# Tuning a nanobody against UPF0102 protein NLF92_03020

The starting design is a 125-residue nanobody whose CDR3 lies along an exposed strand of the target, UPF0102 protein NLF92_03020 from Alteromonadaceae. Its CDR1 and CDR2 rest against a neighboring helix.

Target: MAQNNAQFAYARGLLVEQKVARYLQSKGLILVTQNFSAKCGEIDLVMRDKATWVFVEVKYRKKGSHGTALEQFTAQKRRKLTAAIYVFMAKYNLNPNHVEHRIDLVAIDGNKARWLTSI

Starting nanobody: EVQLQASGGGFVQPGGSLRLSCAASGYTSNFLEMGWFRQAPGKEREFVSAIDLFNPGITYYADSVKGRFTISRDNSKNTVYLQMNSLRAEDTATYYCAPLVLERVGAGSPPYDYWGQGTQVTVSS

The predicted pose of the binder on its target:
């Protein structure tokens, strides 16, 4: 049986979300909730950066798809994430036109994790 | 800039022991994990062990090394160790250490490859 990187990446990916949250908290963000789920999509981490709501997507890939997978996945995945964000905001009585919010991506490629703000 | 140095390899008879060291220089505050990997000639690099750098009691091992290898950390020296006991011929490989690193993009730092030089472990009678 081959021990492929995808199996190890999945297991580490679940724990990596917790590590990402801890790291972002060390940078001053406050964790509100994890793994918010709606029928239209999911949000990995919901955080606060002072008055701004920060919705974080954590994506773990090891030399699977091309670097383009992160870029291409962003369009459709972004639409699903955006839909979930509006469900979250409605549920918590947050008006998207009056409340500062942003989407951040933590992209994990092998042993490197890159935090891209305001994507 | 972070530099990684893996050391401690050598020749050992089956059943013997070796202790590998991975020293990190420079800033390591954004390292989330430190891992050991190995690659035998003609084979793909495979995971061996990893240690959580925030919670060092959390460790991971490949099934093939559980019970024989122990990963640990010395905080004062920014060094991670791999104690390898009951070594077998199939453990022969070049061993590499690599961190899982989280960096904010656009903070003035280009992406770096943190894979250091490996250290050779040869188990032969």
């Amino acid at each position: 049986m081959a021990q492929n990187n995808a199996q190890f990446a999945y297991a580490r990916g679940l724990l990596v979300e917790q590590k990402v949250a801890r790291y972002l908290q060390s940078k001053g963000l406050i964790l509100v909730t994890q793994n918010f789920s709606a029928k239209c999509g999911e949000i990995d981490l919901v955080m606060r950066d002072k008055a701004t709501w920060v919705f974080v997507e954590v994506k773990y890939r090891k030399k699977g798809s091309h670097g383009t997978a992160l870029e291409q996945f962003t369009a459709q995945k972004r639409r699903k994430l955006t839909a979930a964000i509006y469900v979250f905001m409605a549920k918590y009585n947050l008006n998207p036109n009056h409340v500062e919010h942003r989407i951040d991506l933590v992209a994990i490629d092998g042993n490197k994790a890159r935090w891209l703000t305001s994507i | 800039e972070v530099q990684l140095q893996a050391s401690g390899g050598g020749f050992v008879q089956p059943g013997g022991s070796l202790r590998l060291s991975c020293a990190a220089s420079g800033y390591t505050s954004n390292f989330l994990e430190m891992g050991w990997f190995r690659q035998a000639p003609g084979k793909e690099r495979e995971f061996v062990s990893a240690i959580d750098l925030f919670n060092p009691g959390i460790t991971y091992y490949a099934d093939s090394v559980k019970g024989r290898f122990t990963i640990s950390r010395d905080n004062s020296k920014n060094t991670v160790y791999l104690q390898m006991n009951s070594l077998r011929a199939e453990d022969t490989a070049t061993y590499y250490c690599a961190p899982l690193v989280l960096e904010r993009v656009g903070a003035g730092s280009p992406p770096y490859d943190y894979w250091g030089q490996g250290t050779q472990v040869t188990v032969s009678s």

Numbering is sequential along each chain, not an antibody scheme. Binder V101, E103 and V105 pair backbone to backbone with target N111, A113 and W115. Binder L32 leans on target K19 and Y23, while binder E33 and D52 form salt bridges with basic target residues.

Every structure and outcome here is predicted, not measured. Each mutant is built on and compared with the template, the best design so far.

## 1. L to I at position 102

With this CDR3 substitution, the binder is predicted to bind far more readily. The leucine touches target Y23 and A113; isoleucine keeps both and adds V106. One contact seems little for such a gain, so perhaps its β-branched shape also suits the extended backbone. This becomes the template.

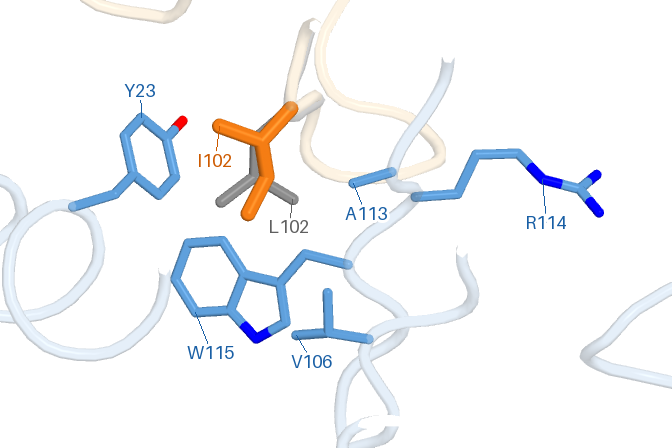
L to I at position 102 near target Y23, V106 and A113, with the old side chain gray, the new one orange and target residues blue. The close-ups each come from a single predicted structure, whose polar contacts are dashed; the text follows the consensus of the predictions, so the two can differ.

## 2. L to Y at position 100

Basically, this CDR3 substitution pushes predicted binding sharply downward. Leucine contacts target N111, whereas tyrosine also reaches V16 and I108. The pose shifts and binder D52 stops packing against target K19, suggesting that the ring fits only at a cost. Leucine stays.

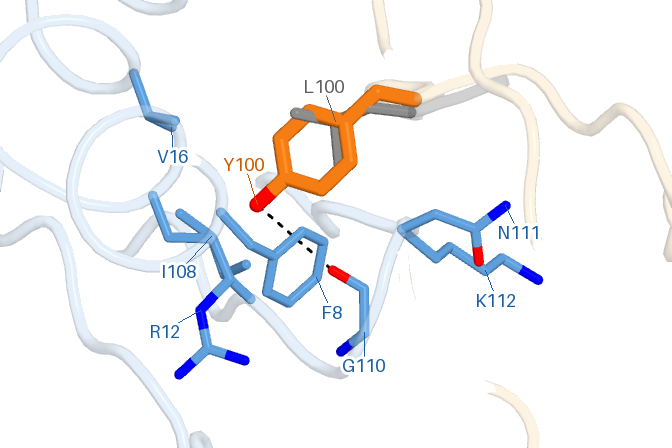
L to Y at position 100, with target V16, I108 and N111.

## 3. E to L at position 33

As for this CDR1 substitution, the binder ends up binding worse in the prediction. The template's glutamate touches target Y10 and forms a salt bridge with K19; leucine meets only F8. Binder D52 and F54 also let go of target R22. The lost charge pairs probably go uncompensated, and the template stands.

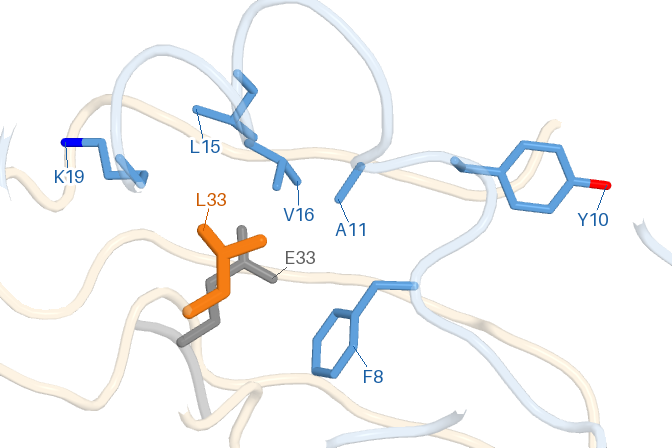
E to L at position 33, with target F8, Y10 and K19.

## 4. E to L at position 33 and L to Y at position 100

Predicted affinity following this pair turns out higher. In a shifted pose, L33 gives up the salt bridge but rests on target L14 and K19. Y100 keeps target N111, adds A11, L14 and L15, and hydrogen-bonds to the A11 backbone. Binder F47 and Y60 also gather on target L14.

Each substitution loses alone, so the gain belongs to the pair, plausibly through a shared hydrophobic cluster around that leucine. Both enter the template.

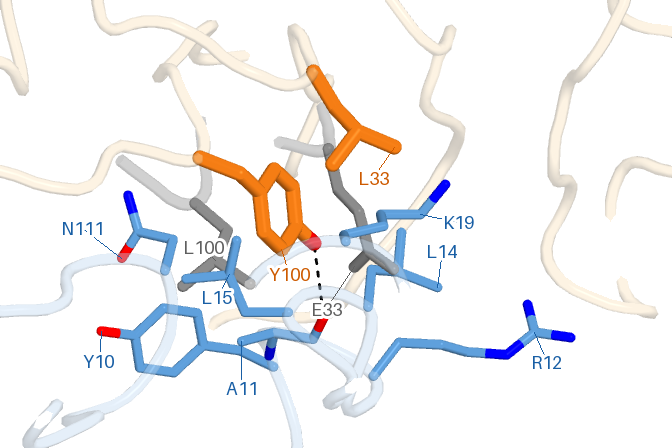
E to L at position 33 and L to Y at position 100, with target A11, L14, L15 and K19.

## 5. Y to F at position 100

Once this substitution is introduced, the model gives a far weaker binder. Without a hydroxyl, the ring cannot hydrogen-bond to target A11. The pose shifts, and it leaves target L14 and L15 for F8, V16, I108 and A113, while keeping N111. The hydroxyl may help position the ring. Tyrosine stays.

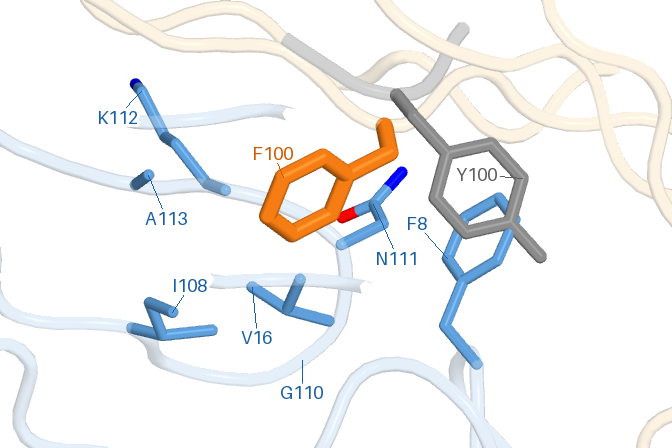
Y to F at position 100, with target F8, V16, I108 and N111.

## 6. F to Y at position 54

This CDR2 mutant shows essentially no predicted change from the template. Either ring lies against target R22, as aromatics often do with arginine, and the hydroxyl finds no new partner. F54 is kept.

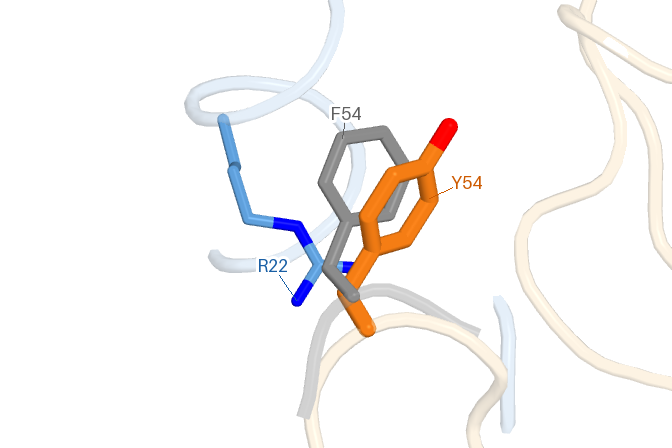
F to Y at position 54, beside target R22.

## 7. A to Y at position 50 and N to E at position 55

With these CDR2 substitutions, the binder is expected to bind far less readily. Originally, A50 just grazes target L14, and N55 grazes target R22. The mutant has no reliable placement to inspect. Tyrosine might crowd the cluster, but the two effects cannot be separated, and neither substitution is kept.

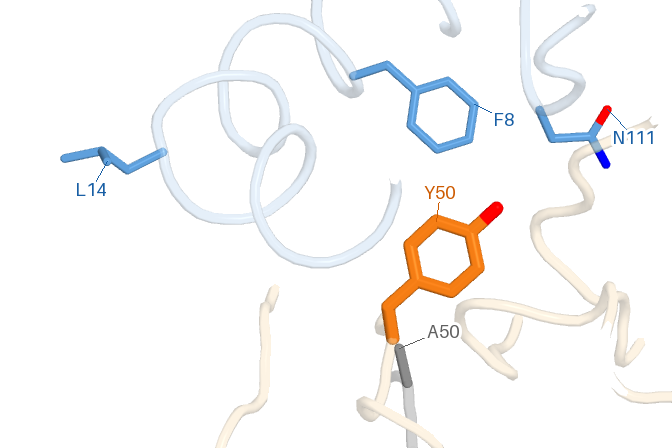
A to Y at position 50, with target F8, L14 and N111.

## 8. Y to P at position 100

Basically, proline sends predicted binding steeply downward, and the model cannot dock the mutant convincingly. Proline lacks tyrosine's reach toward target A11, L14 and L15, and may distort the backbone just before the strand pairing. The template is unchanged.

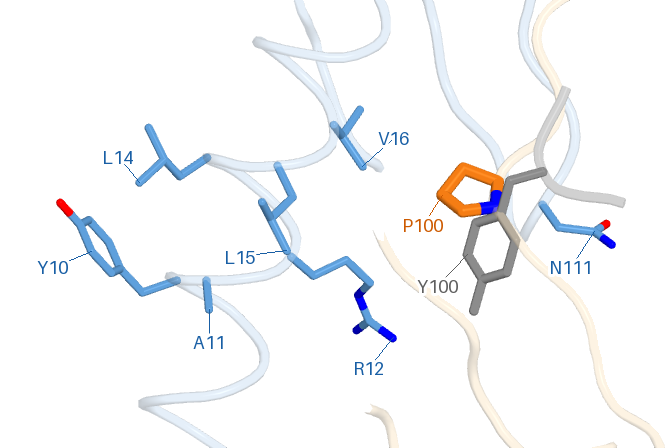
Y to P at position 100, with target A11, L14, L15 and N111.

## 9. L to I at position 32

As for this CDR1 substitution, the modelled binder ends up binding better. Isoleucine retains leucine's contacts with target K19 and Y23 and adds L15, while binder N30 gains hydrogen bonds to target Y23 and K27. The different branching seems to seat CDR1 more snugly on the helix. I32 joins the template.

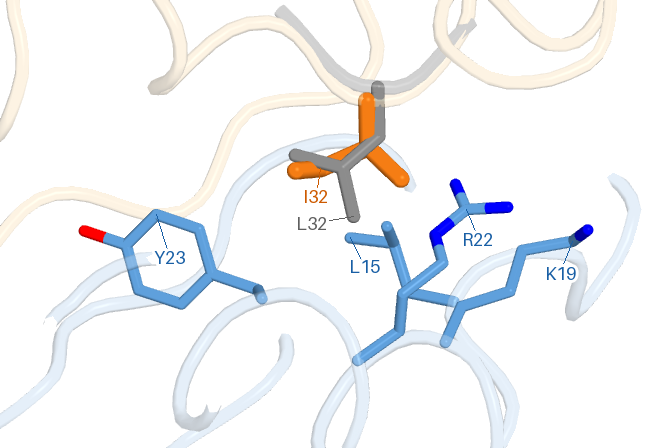
L to I at position 32, with target L15, K19 and Y23.

## 10. Y to L at position 100

Computed affinity after restoring the original leucine turns out far lower. The template's tyrosine covers target L14, L15 and N111, while the mutant's position is uncertain. This fits the idea that L33 needs the tyrosine as its partner. Y100 remains.

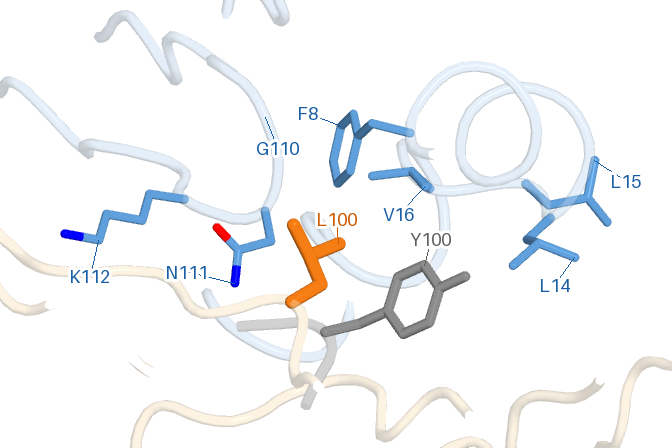
Y to L at position 100, with target L14, L15 and N111.

## 11. I to L at position 102 and Y to H at position 112

Once these CDR3 substitutions are introduced, the binder is predicted to be weaker. L102 keeps isoleucine's contacts with target V20, Y23 and A113 and adds V106 and W115. Binder Y112 only brushes target K112, and histidine makes no consistent contact. The bond from binder N30 to target K27 disappears.

The result agrees with mutant 1, though the histidine may share the blame. Both are dropped.

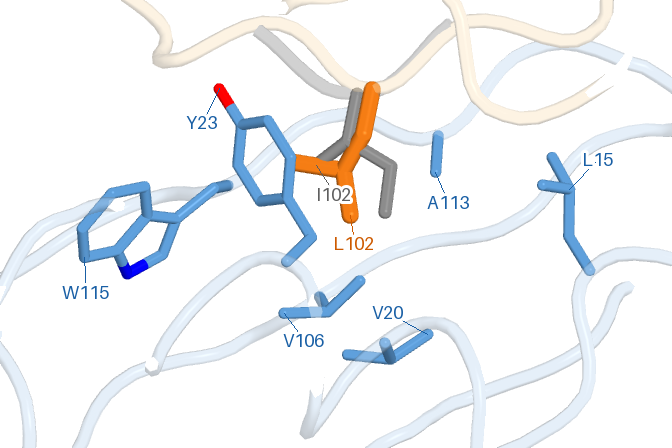
I to L at position 102, with target V20, Y23, V106, A113 and W115.

## 12. L to F at position 33

This mutant is a predicted step back from the template. Phenylalanine touches target L14 and K19 just as leucine does, but binder N30 loses both hydrogen bonds and binder I32 loses target Y23. The extra bulk probably nudges CDR1 off the helix, so L33 stays.

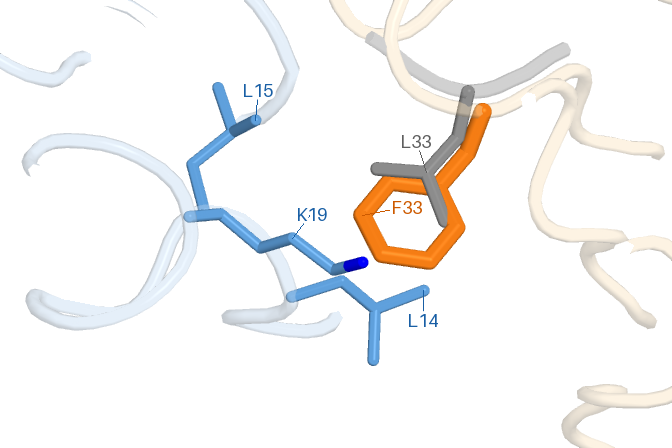
L to F at position 33, with target L14, L15 and K19.

## 13. I to F at position 102

With phenylalanine here, the binder is expected to bind less readily. The ring adds target V106 and W115 to V20, Y23 and A113, but the backbone hydrogen bond to Y23 goes, as does binder N30's bond to target K27. Shape appears to matter more than touching extra residues. I102 is retained.

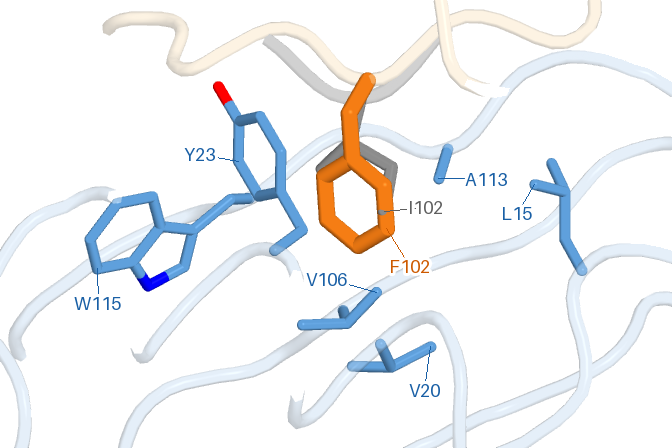
I to F at position 102, with target V20, Y23, V106 and W115.

## 14. Y to I at position 100

Basically, isoleucine moves predicted binding downward. It touches target L14, L15 and N111 like tyrosine, yet binder F47 loses target R12, and binder N30 and R104 lose their bonds to target K27 and T117. The smaller side chain may support the wider interface less well. The template holds.

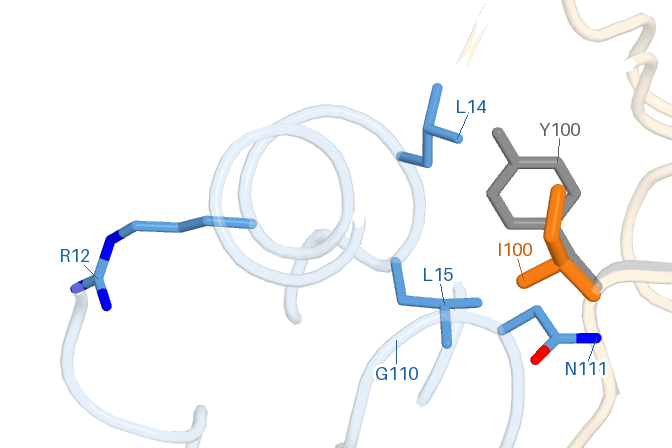
Y to I at position 100, with target L14, L15 and N111.

## 15. R to I at position 104

As for this CDR3 substitution, the modelled binder ends up binding worse. Arginine lies on target W115 and T117 and hydrogen-bonds to the latter; isoleucine keeps only W115. Binder N30 also loses target K27. Despite new contacts with target A11 and R12 elsewhere, the long polar side chain seems to be missed. R104 stays.

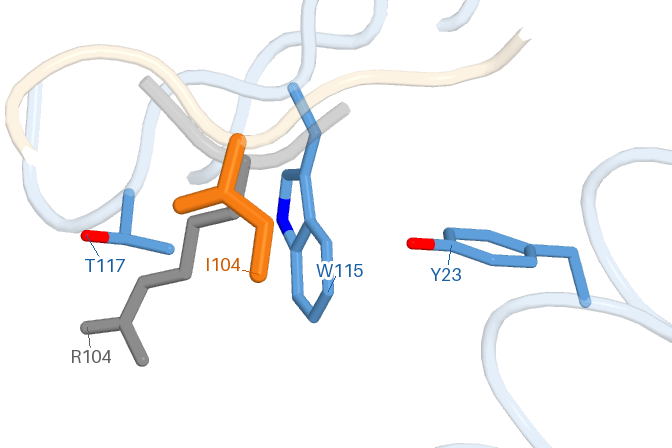
R to I at position 104, with target W115 and T117.

## 16. Y to F at position 100

Predicted affinity following this substitution, now alongside I32, again turns out far lower. Both rings touch target L14, L15 and N111, and the same outlying contacts vanish as in mutant 14. This template's tyrosine shows no hydrogen bond to target A11, so that bond cannot be the whole story, and the contacts leave the size of the drop unexplained. Tyrosine is kept.

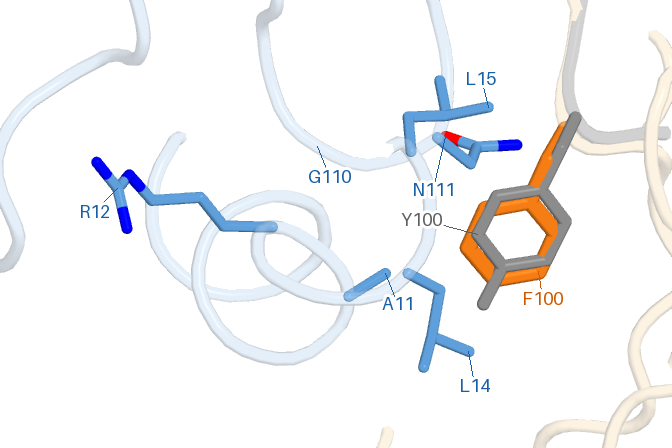
Y to F at position 100, with target L14, L15 and N111.

## What this target wants

The best design is mutant 9, carrying I32, L33, Y100 and I102. It is predicted to bind far better than the start, with a confidently modelled interface.

Final nanobody: EVQLQASGGGFVQPGGSLRLSCAASGYTSNFILMGWFRQAPGKEREFVSAIDLFNPGITYYADSVKGRFTISRDNSKNTVYLQMNSLRAEDTATYYCAPYVIERVGAGSPPYDYWGQGTQVTVSS

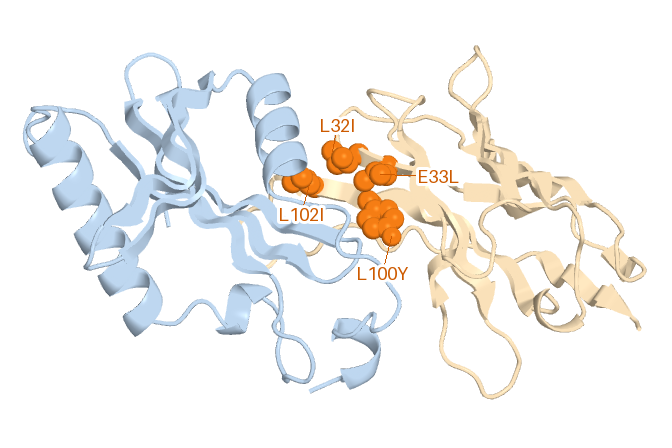
The final complex, with the target pale blue, the binder pale orange and the substituted side chains as orange spheres.

The predictions favor a CDR3 that pairs with the target strand from N111 to W115, with isoleucine at binder position 102 against target V20, Y23 and A113, and arginine at 104 reaching target T117. Around target L14 and L15, they favor binder L33 and Y100 together, with isoleucine at 32.

On the helix, the favored design keeps binder D52 paired with target K19 and R22, and binder N30 bonded to target Y23 and K27. Either phenylalanine or tyrosine serves at binder position 54.

The models argue against phenylalanine at binder positions 33 or 102, isoleucine at 104, and combining Y50 with E55. They also disfavor introducing L33 or Y100 alone, or replacing that tyrosine with F, L, I or P once the pair is in place.